The target was the Gins51 C-terminal domain-containing protein from Nitrososphaerota.

Target sequence: MSTIESLDLKNLHVIVMQEFQSEDIQELNSDFFRNLSSTIGKLKNEEYDGIEKKAKNQIISTTTNLIELLVNKRLEKISNSIKIPYNILTDEEKFVIDSNDEMNERKDMIISGIINGKSKFLETTSTKHKTKPIAVRFVKEFDEIVGVDLEKYGPFKPEDIATIPNENAQALISNGIALKVRIEE

Starting minibinder sequence: MIKKLSEPEKVEKLLDIEYAKMADLIIELLKKKDISDSSYKLIKLFYRAISFNPKYRKEIEEALK

Computed backbone of the complex, before any changes:
């Protein structure tokens, strides 16, 4: 069976509209997005020319829009509700929500620190985060700087990898000079 | 005064842009002198995706004669 015959855009459209028309999160199989991703990947690898290529590109564009709408709406509902059981989420949604739980824990720590007058704890926590070394890969040249830890870093060339304080790294990433390096074990 | 669209209505307008392009591509594919097996499969996929909307169904059916 060709990849095009296995893609059910009408069903995806119905799923998306049901999600937008209901206050409750709609039920999906836990592997729904993985299966959809596999189909899209196979379609992207199929070669077409002329008008058939335009049709393929339109299918991908429409499917992309539907997926973005669906994921964004479901994550919005999950974030706004305390009643949604963890086990009804797709595996990808669990990955996202676990990070949200960490953010809420950090929020609670800061609120507690403020309310209980723990200014030393707040200072220590902030300082550790600012100076935390992170690895970045440079995509542009950049001159020598003095980091927030008062150490010298650089100069750097494109493709250089360096470990620098988090505050300095975030500024470089925000300005498009470097990218965060994913560290795998 | 501009009427405020509901969220589902905003989504339908956004998706309609995509489906209008699909309808145009279906019509262009139907104009090919020799419709290949791959073209026929694309036409069926697109038609199933947009035929729920009477506007596009009517447009495509008129192109088929």
């Amino acid at each position: 069976m060709s990849t095009i015959e296995s893609l059910d855009l009408k069903n995806l459209h119905v799923i998306v509209m049901q999600e937008f028309q209901s206050e409750d999160i709609q039920e999906l199989n836990s592997d729904f997005f993985r299966n959809l991703s596999s189909t899209i990947g196979k379609l992207k690898n199929e070669e077409y020319d002329g008008i058939e290529k335009k049709a393929k590109n339109q299918i991908i564009s429409t499917t992309t829009n539907l997926i973005e709408l669906l994921v964004n709406k479901r994550l919005e509902k999950i974030s706004n509700s305390i009643k949604i059981p963890y086990n009804i989420l797709t595996d990808e949604e669990k990955f996202v929500i676990d990070s949200n739980d960490e953010m809420n824990e950090r929020k609670d720590m800061i609120i507690s620190g403020i309310i209980n007058g723990k200014s030393k704890f707040l200072e220590t926590t902030s300082t550790k985060h600012k100076t935390k070394p992170i690895a970045v890969r440079f995509v542009k040249e950049f001159d020598e700087i003095v980091g927030v830890d008062l150490e010298k870093y650089g100069p750097f060339k494109p493709e250089d990898i360096a470990t620098i304080p988090n505050e300095n790294a975030q500024a470089l990433i925000s300005n498009g000079i470097a990218l965060k390096v994913r560290i795998e074990e | 005064m501009i009427k405020k669209l509901s969220e589902p209505e905003k989504v339908e307008k956004l998706l309609d842009i995509e489906y209008a392009k699909m309808a145009d591509l279906i019509i262009e594919l139907l104009k090919k002198k020799d419709i290949s097996d791959s073209s026929y499969k694309l036409i069926k996929l697109f038609y199933r995706a947009i035929s729920f909307n009477p506007k596009y169904r009517k447009e495509i059916e008129e192109a088929l004669k």

Every structure and binding effect here came from computation, and none was measured.

## Mutant 1

The interaction made by the binder carrying Glu18→Met and Leu25→Phe was predicted to be far weaker than that of its parent, the starting design. Both edits sat in helix 1. Glu18 had hydrogen-bonded to the target's Gln58, Ser61, Thr62 and Asn65, whereas methionine only rested against the last two. Phe25 kept leucine's contacts and added target Ala55. The lost polar network was the likelier cause, though neither edit was tested alone.

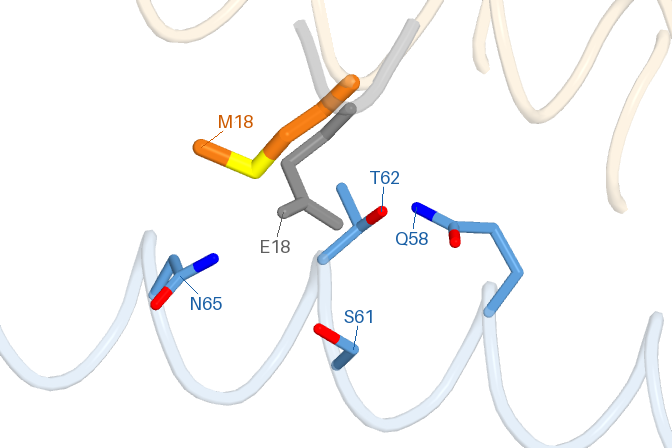
Binder Glu18→Met, with the old side chain gray, the new one orange, and target Gln58, Ser61, Thr62 and Asn65 blue. These views use one predicted model apiece and draw its polar contacts as dashes; the discussion ignores those that don't recur across predictions.

## Mutant 2

With Pro8→Gly and Leu45→Arg, modelled binding dropped. In helix 1, glycine gave up proline's contacts with target Phe20 and Gln21. In helix 2, Leu45 had nestled against the target's Ile4, Leu7 and Ile59; arginine left that hydrophobic patch for a salt bridge with target Glu46. The new charge pair apparently could not make up for the lost packing.

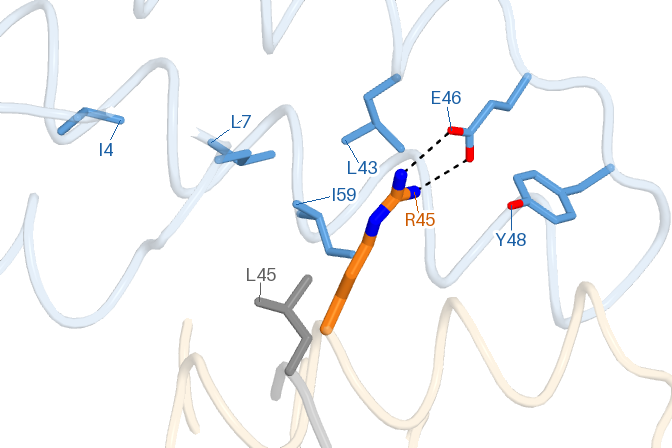
Binder Leu45→Arg, with target Ile4, Leu7, Glu46 and Ile59.

## Mutant 3

Val11→Trp with Met22→Tyr was a large predicted regression from the parent. In helix 1, Val11 had touched target Phe20 and Leu69, and Met22 had touched target Thr62. The mutant could not be placed reliably on the target, so its contacts were unknown. Crowding by one or both aromatic rings was plausible, but only a guess.

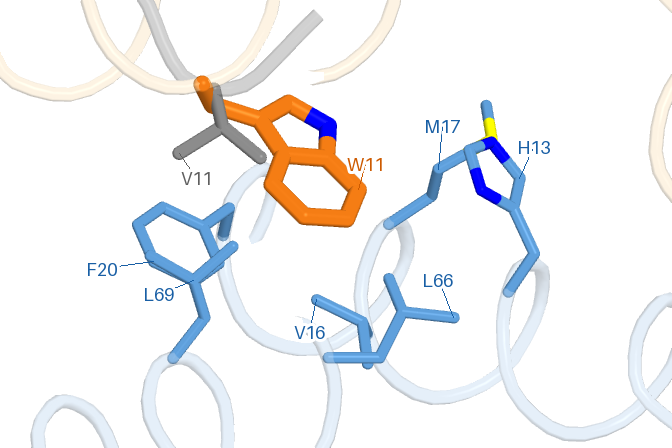
Binder Val11→Trp, among target Met17, Phe20, Leu66 and Leu69.

## Mutant 4

The Glu12→Tyr and Leu15→Gly mutant lost much of the parent's predicted binding strength. Glu12 had lain against target Met17, and Leu15 against target Leu66 and Leu69. No trustworthy bound arrangement emerged. Glycine removes a hydrophobic side chain and tends to loosen a helix, which may have hurt helix 1, but tyrosine could also have contributed.

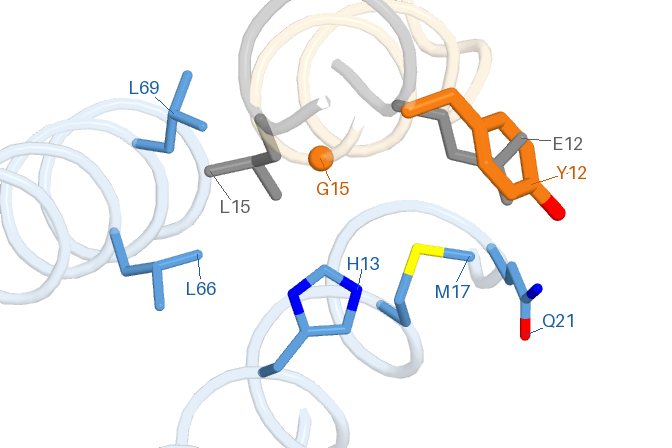
Binder Leu15→Gly and Glu12→Tyr, with target Met17, Leu66 and Leu69.

## Mutant 5

Next came Lys21→Arg and Leu25→Glu, and computed binding fell sharply. Arg21, in helix 1, kept lysine's contact with target Gln58. Glu25 gained a salt bridge to target Lys54 but let go of target Ile51, while the binder's Glu18 lost two hydrogen bonds. A charge probably fitted poorly where leucine had covered nonpolar surface.

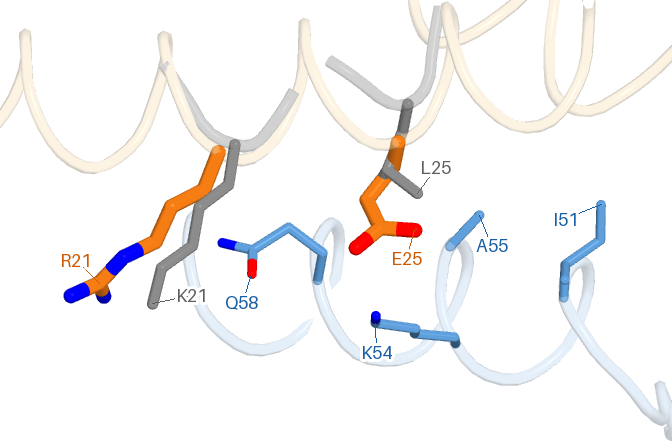
Binder Leu25→Glu and Lys21→Arg, beside target Ile51, Lys54 and Gln58.

## Mutant 6

Glu18→His with Lys21→His brought essentially no predicted change, and the parent was retained. His18 still hydrogen-bonded to the target's Gln58 and Thr62 and lay against its Ser61 and Asn65. His21 stayed on target Gln58. Histidine can both donate and accept hydrogen bonds, so it may have preserved enough of the network to stand in for glutamate.

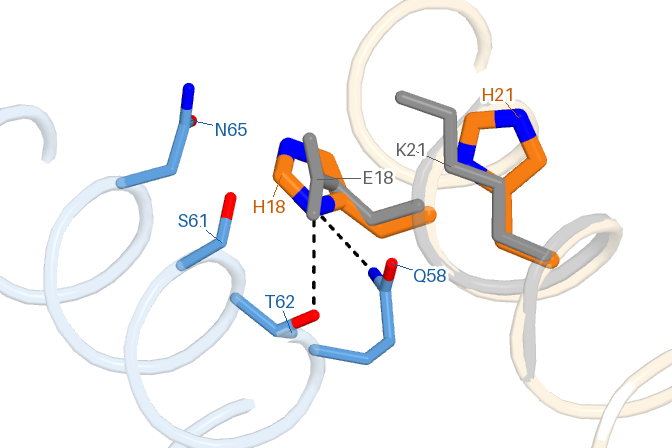
Binder Glu18→His and Lys21→His, with target Gln58, Ser61, Thr62 and Asn65.

## Mutant 7

The modelled interaction of the Leu15→Glu and Leu42→Tyr mutant lost strength against the parent. Unlike leucine, Glu15 found no stable partner, plausibly because the target's Leu66 and Leu69 offered nothing to a charge. In helix 2, Tyr42 kept target Ile4 and Ala55 and traded target Glu52 for Tyr48, Lys56 and Ile59. The binder's Glu7 also lost its salt bridge to target Lys73.

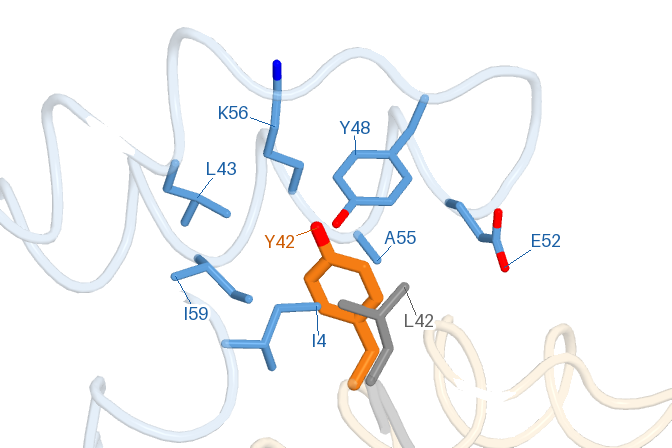
Binder Leu42→Tyr, among target Ile4, Tyr48, Ala55, Lys56 and Ile59.

## Mutant 8

With Glu12→Asn and Glu18→Leu, predicted binding dropped steeply. Asn12 still met target Met17. Leu18 touched target Thr62 and Asn65 but made none of glutamate's hydrogen bonds. This echoed methionine at the same position, suggesting that filling the space was not enough on this polar stretch of target helix.

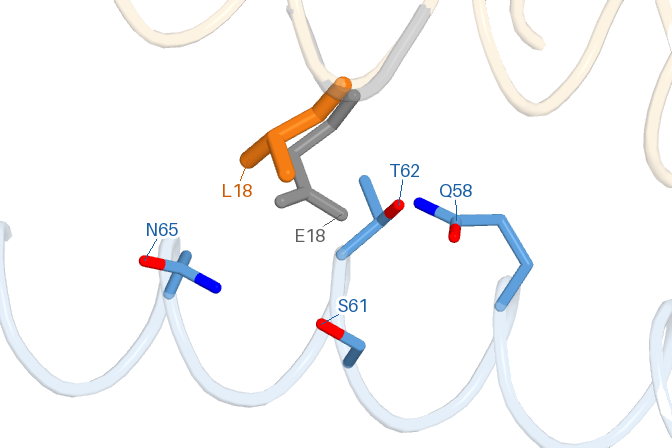
Binder Glu18→Leu, facing target Gln58, Ser61, Thr62 and Asn65.

## Mutant 9

Leu14→Tyr with Ser38→Asn was a predicted improvement, and this mutant became the parent. In helix 1, Tyr14 kept leucine's contact with target Leu69 and also reached target Asn65. In helix 2, Asn38 settled against target Tyr48, which serine had only grazed. Both longer side chains seemed to extend the interface, and the binder's Glu18 gained a hydrogen bond to the backbone of target Thr62. Neither edit could be credited alone.

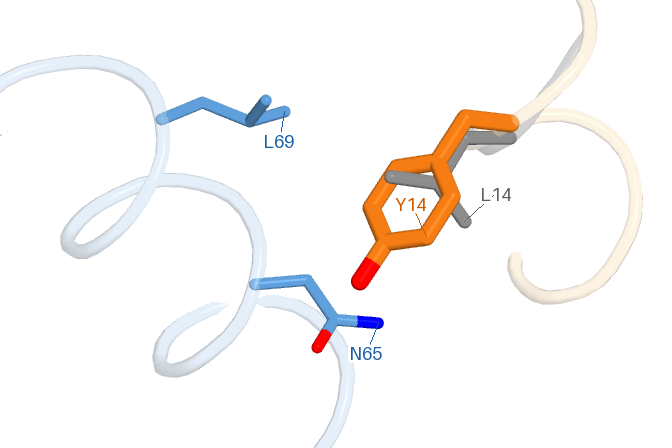
Binder Leu14→Tyr, beside target Asn65 and Leu69.

## Mutant 10

The interaction made by the Tyr19→Ile and Leu45→Trp mutant was computed to be much weaker than the new parent's. In helix 1, Ile19 lost tyrosine's hydrogen bond and packing with target His13. Trp45 retained target Ile4, Leu7, Leu9 and Ile59 and added hydrogen bonds to the backbone of the first two. Losing the histidine contact may have outweighed those gains, or tryptophan's bulk may have shifted the fit.

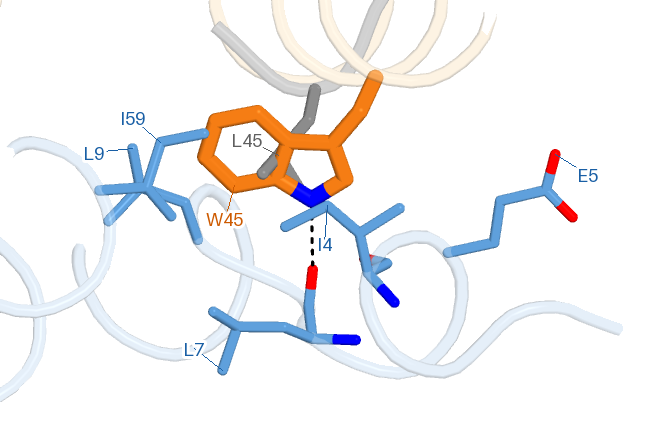
Binder Leu45→Trp, with target Ile4, Leu7, Leu9 and Ile59.

## Mutant 11

Glu18→Asn and Leu42→Glu followed, and modelled binding fell a long way. The shorter Asn18 hydrogen-bonded only to target Asn65. Glu42 touched target Tyr48 but abandoned leucine's contacts with target Ile4, Glu52 and Ala55. A thinner polar network and a new charge on a largely nonpolar patch were both plausible costs.

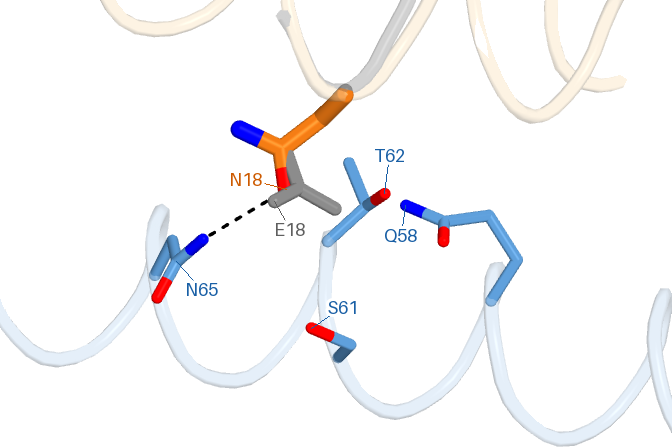
Binder Glu18→Asn, with target Gln58, Ser61, Thr62 and Asn65.

## Mutant 12

Glu28→Asp with Arg48→Tyr was a predicted step back from the parent. Asp28, in helix 1, still touched target Ile51. Tyr48, in helix 2, stayed against target Lys10 but lacked arginine's salt bridge to target Asp8. Farther away, the binder's Glu18 lost two hydrogen bonds. The contacts did not settle which change mattered.

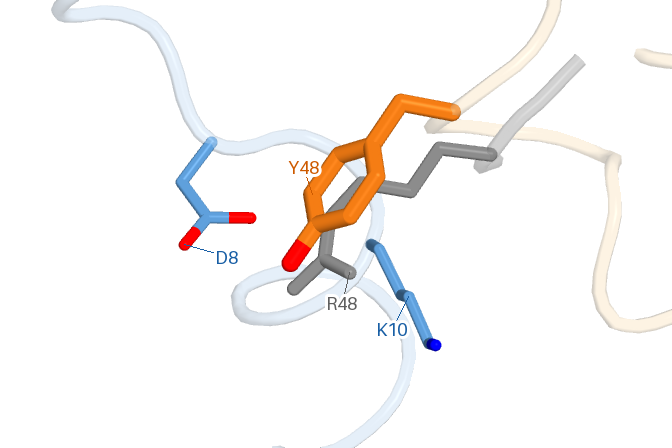
Binder Arg48→Tyr, beside target Asp8 and Lys10.

## Mutant 13

The Glu12→Leu and Lys32→Arg mutant gained predicted strength over the parent and replaced it. Leu12 lay against target Met17 and Arg32, in the loop, against target Ile51, just as their predecessors had. Leucine may have been a better hydrophobic partner for methionine, but no new contact explained the gain, and the edits were not separated.

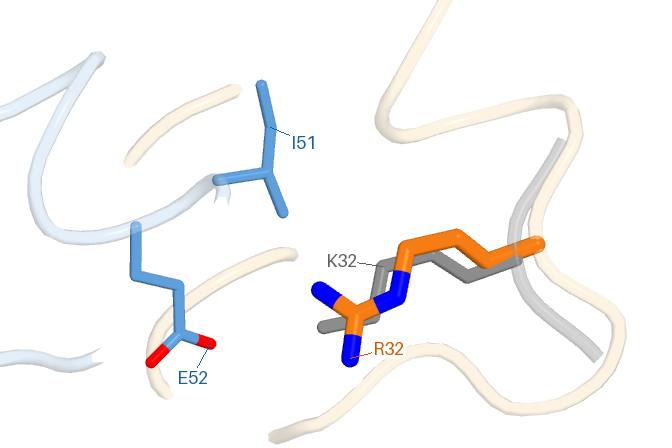
Binder Lys32→Arg, near target Ile51 and Glu52.

## Mutant 14

With Glu18→Pro and Arg48→Asn, computed binding dropped heavily. Pro18 kept only a contact with target Thr62, losing every hydrogen bond to the target, and proline can also kink a helix. Asn48 lost the salt bridge to target Asp8 and merely brushed target Lys10.

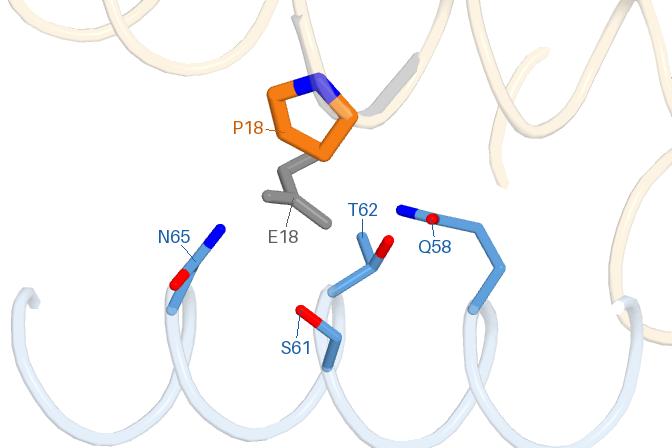
Binder Glu18→Pro, facing target Gln58, Ser61, Thr62 and Asn65.

## Mutant 15

Leu29→Met with Arg48→Asn left predicted binding about level, and the parent stayed. Met29, in helix 1, touched target Ile51 as leucine had. Asn48 rested on target Lys10 without bridging to target Asp8. That salt bridge therefore looked dispensable, which pointed to proline as the main problem in the previous mutant.

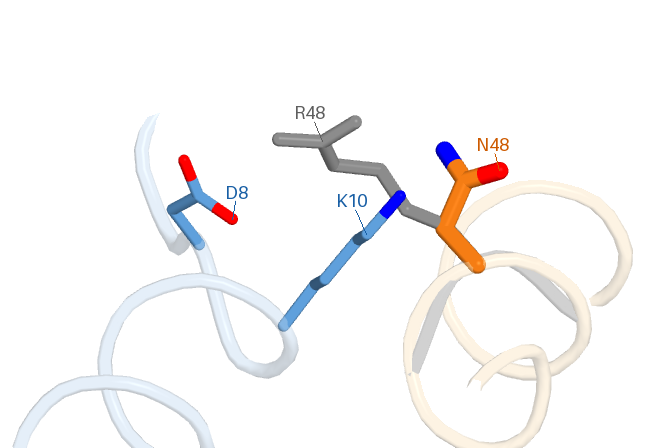
Binder Arg48→Asn, beside target Asp8 and Lys10.

## What the predictions favored

The best design was mutant 13, which carried Glu12→Leu, Leu14→Tyr, Lys32→Arg and Ser38→Asn and was predicted to bind far better than the start.

Final sequence: MIKKLSEPEKVLKYLDIEYAKMADLIIELLKRKDISDNSYKLIKLFYRAISFNPKYRKEIEEALK

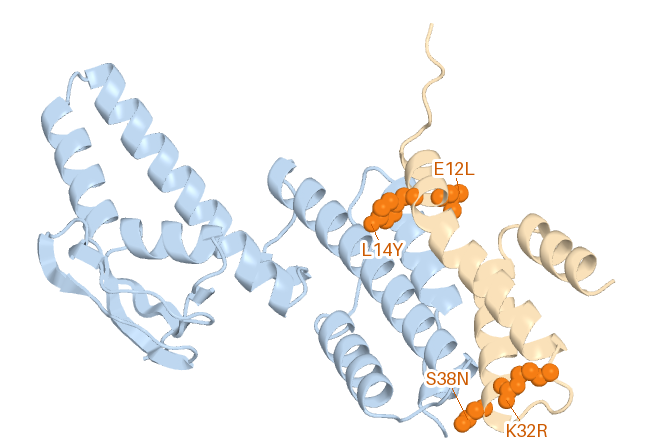
The final complex, with the target pale blue, the binder pale orange and the side chains that differ from the start as orange spheres.

The predictions favored a polar center with hydrophobic packing around it. Binder position 18 did best with a side chain able to make several hydrogen bonds along the target's Gln58, Ser61, Thr62 and Asn65. Glutamate served, and histidine appeared tolerable.

Along helix 1, the favored binder placed Val11 on target Phe20, Leu15 on target Leu66 and Leu69, Tyr19 on target His13, and Leu25 on target Ile51. In helix 2, Leu42 and Leu45 covered the target's patch around Ile4, Ala55 and Ile59. Gains came from paired edits that left all these residues in place: Tyr14 with Asn38, and Leu12 with Arg32.

Because edits always came in pairs, the cautions remained inferences. The predictions argued against nonpolar residues, proline or the short asparagine at binder position 18; charges at 15, 25, 42 or 45, even when a salt bridge formed; glycine at 8 or 15; and large aromatics at 11 and 22 together.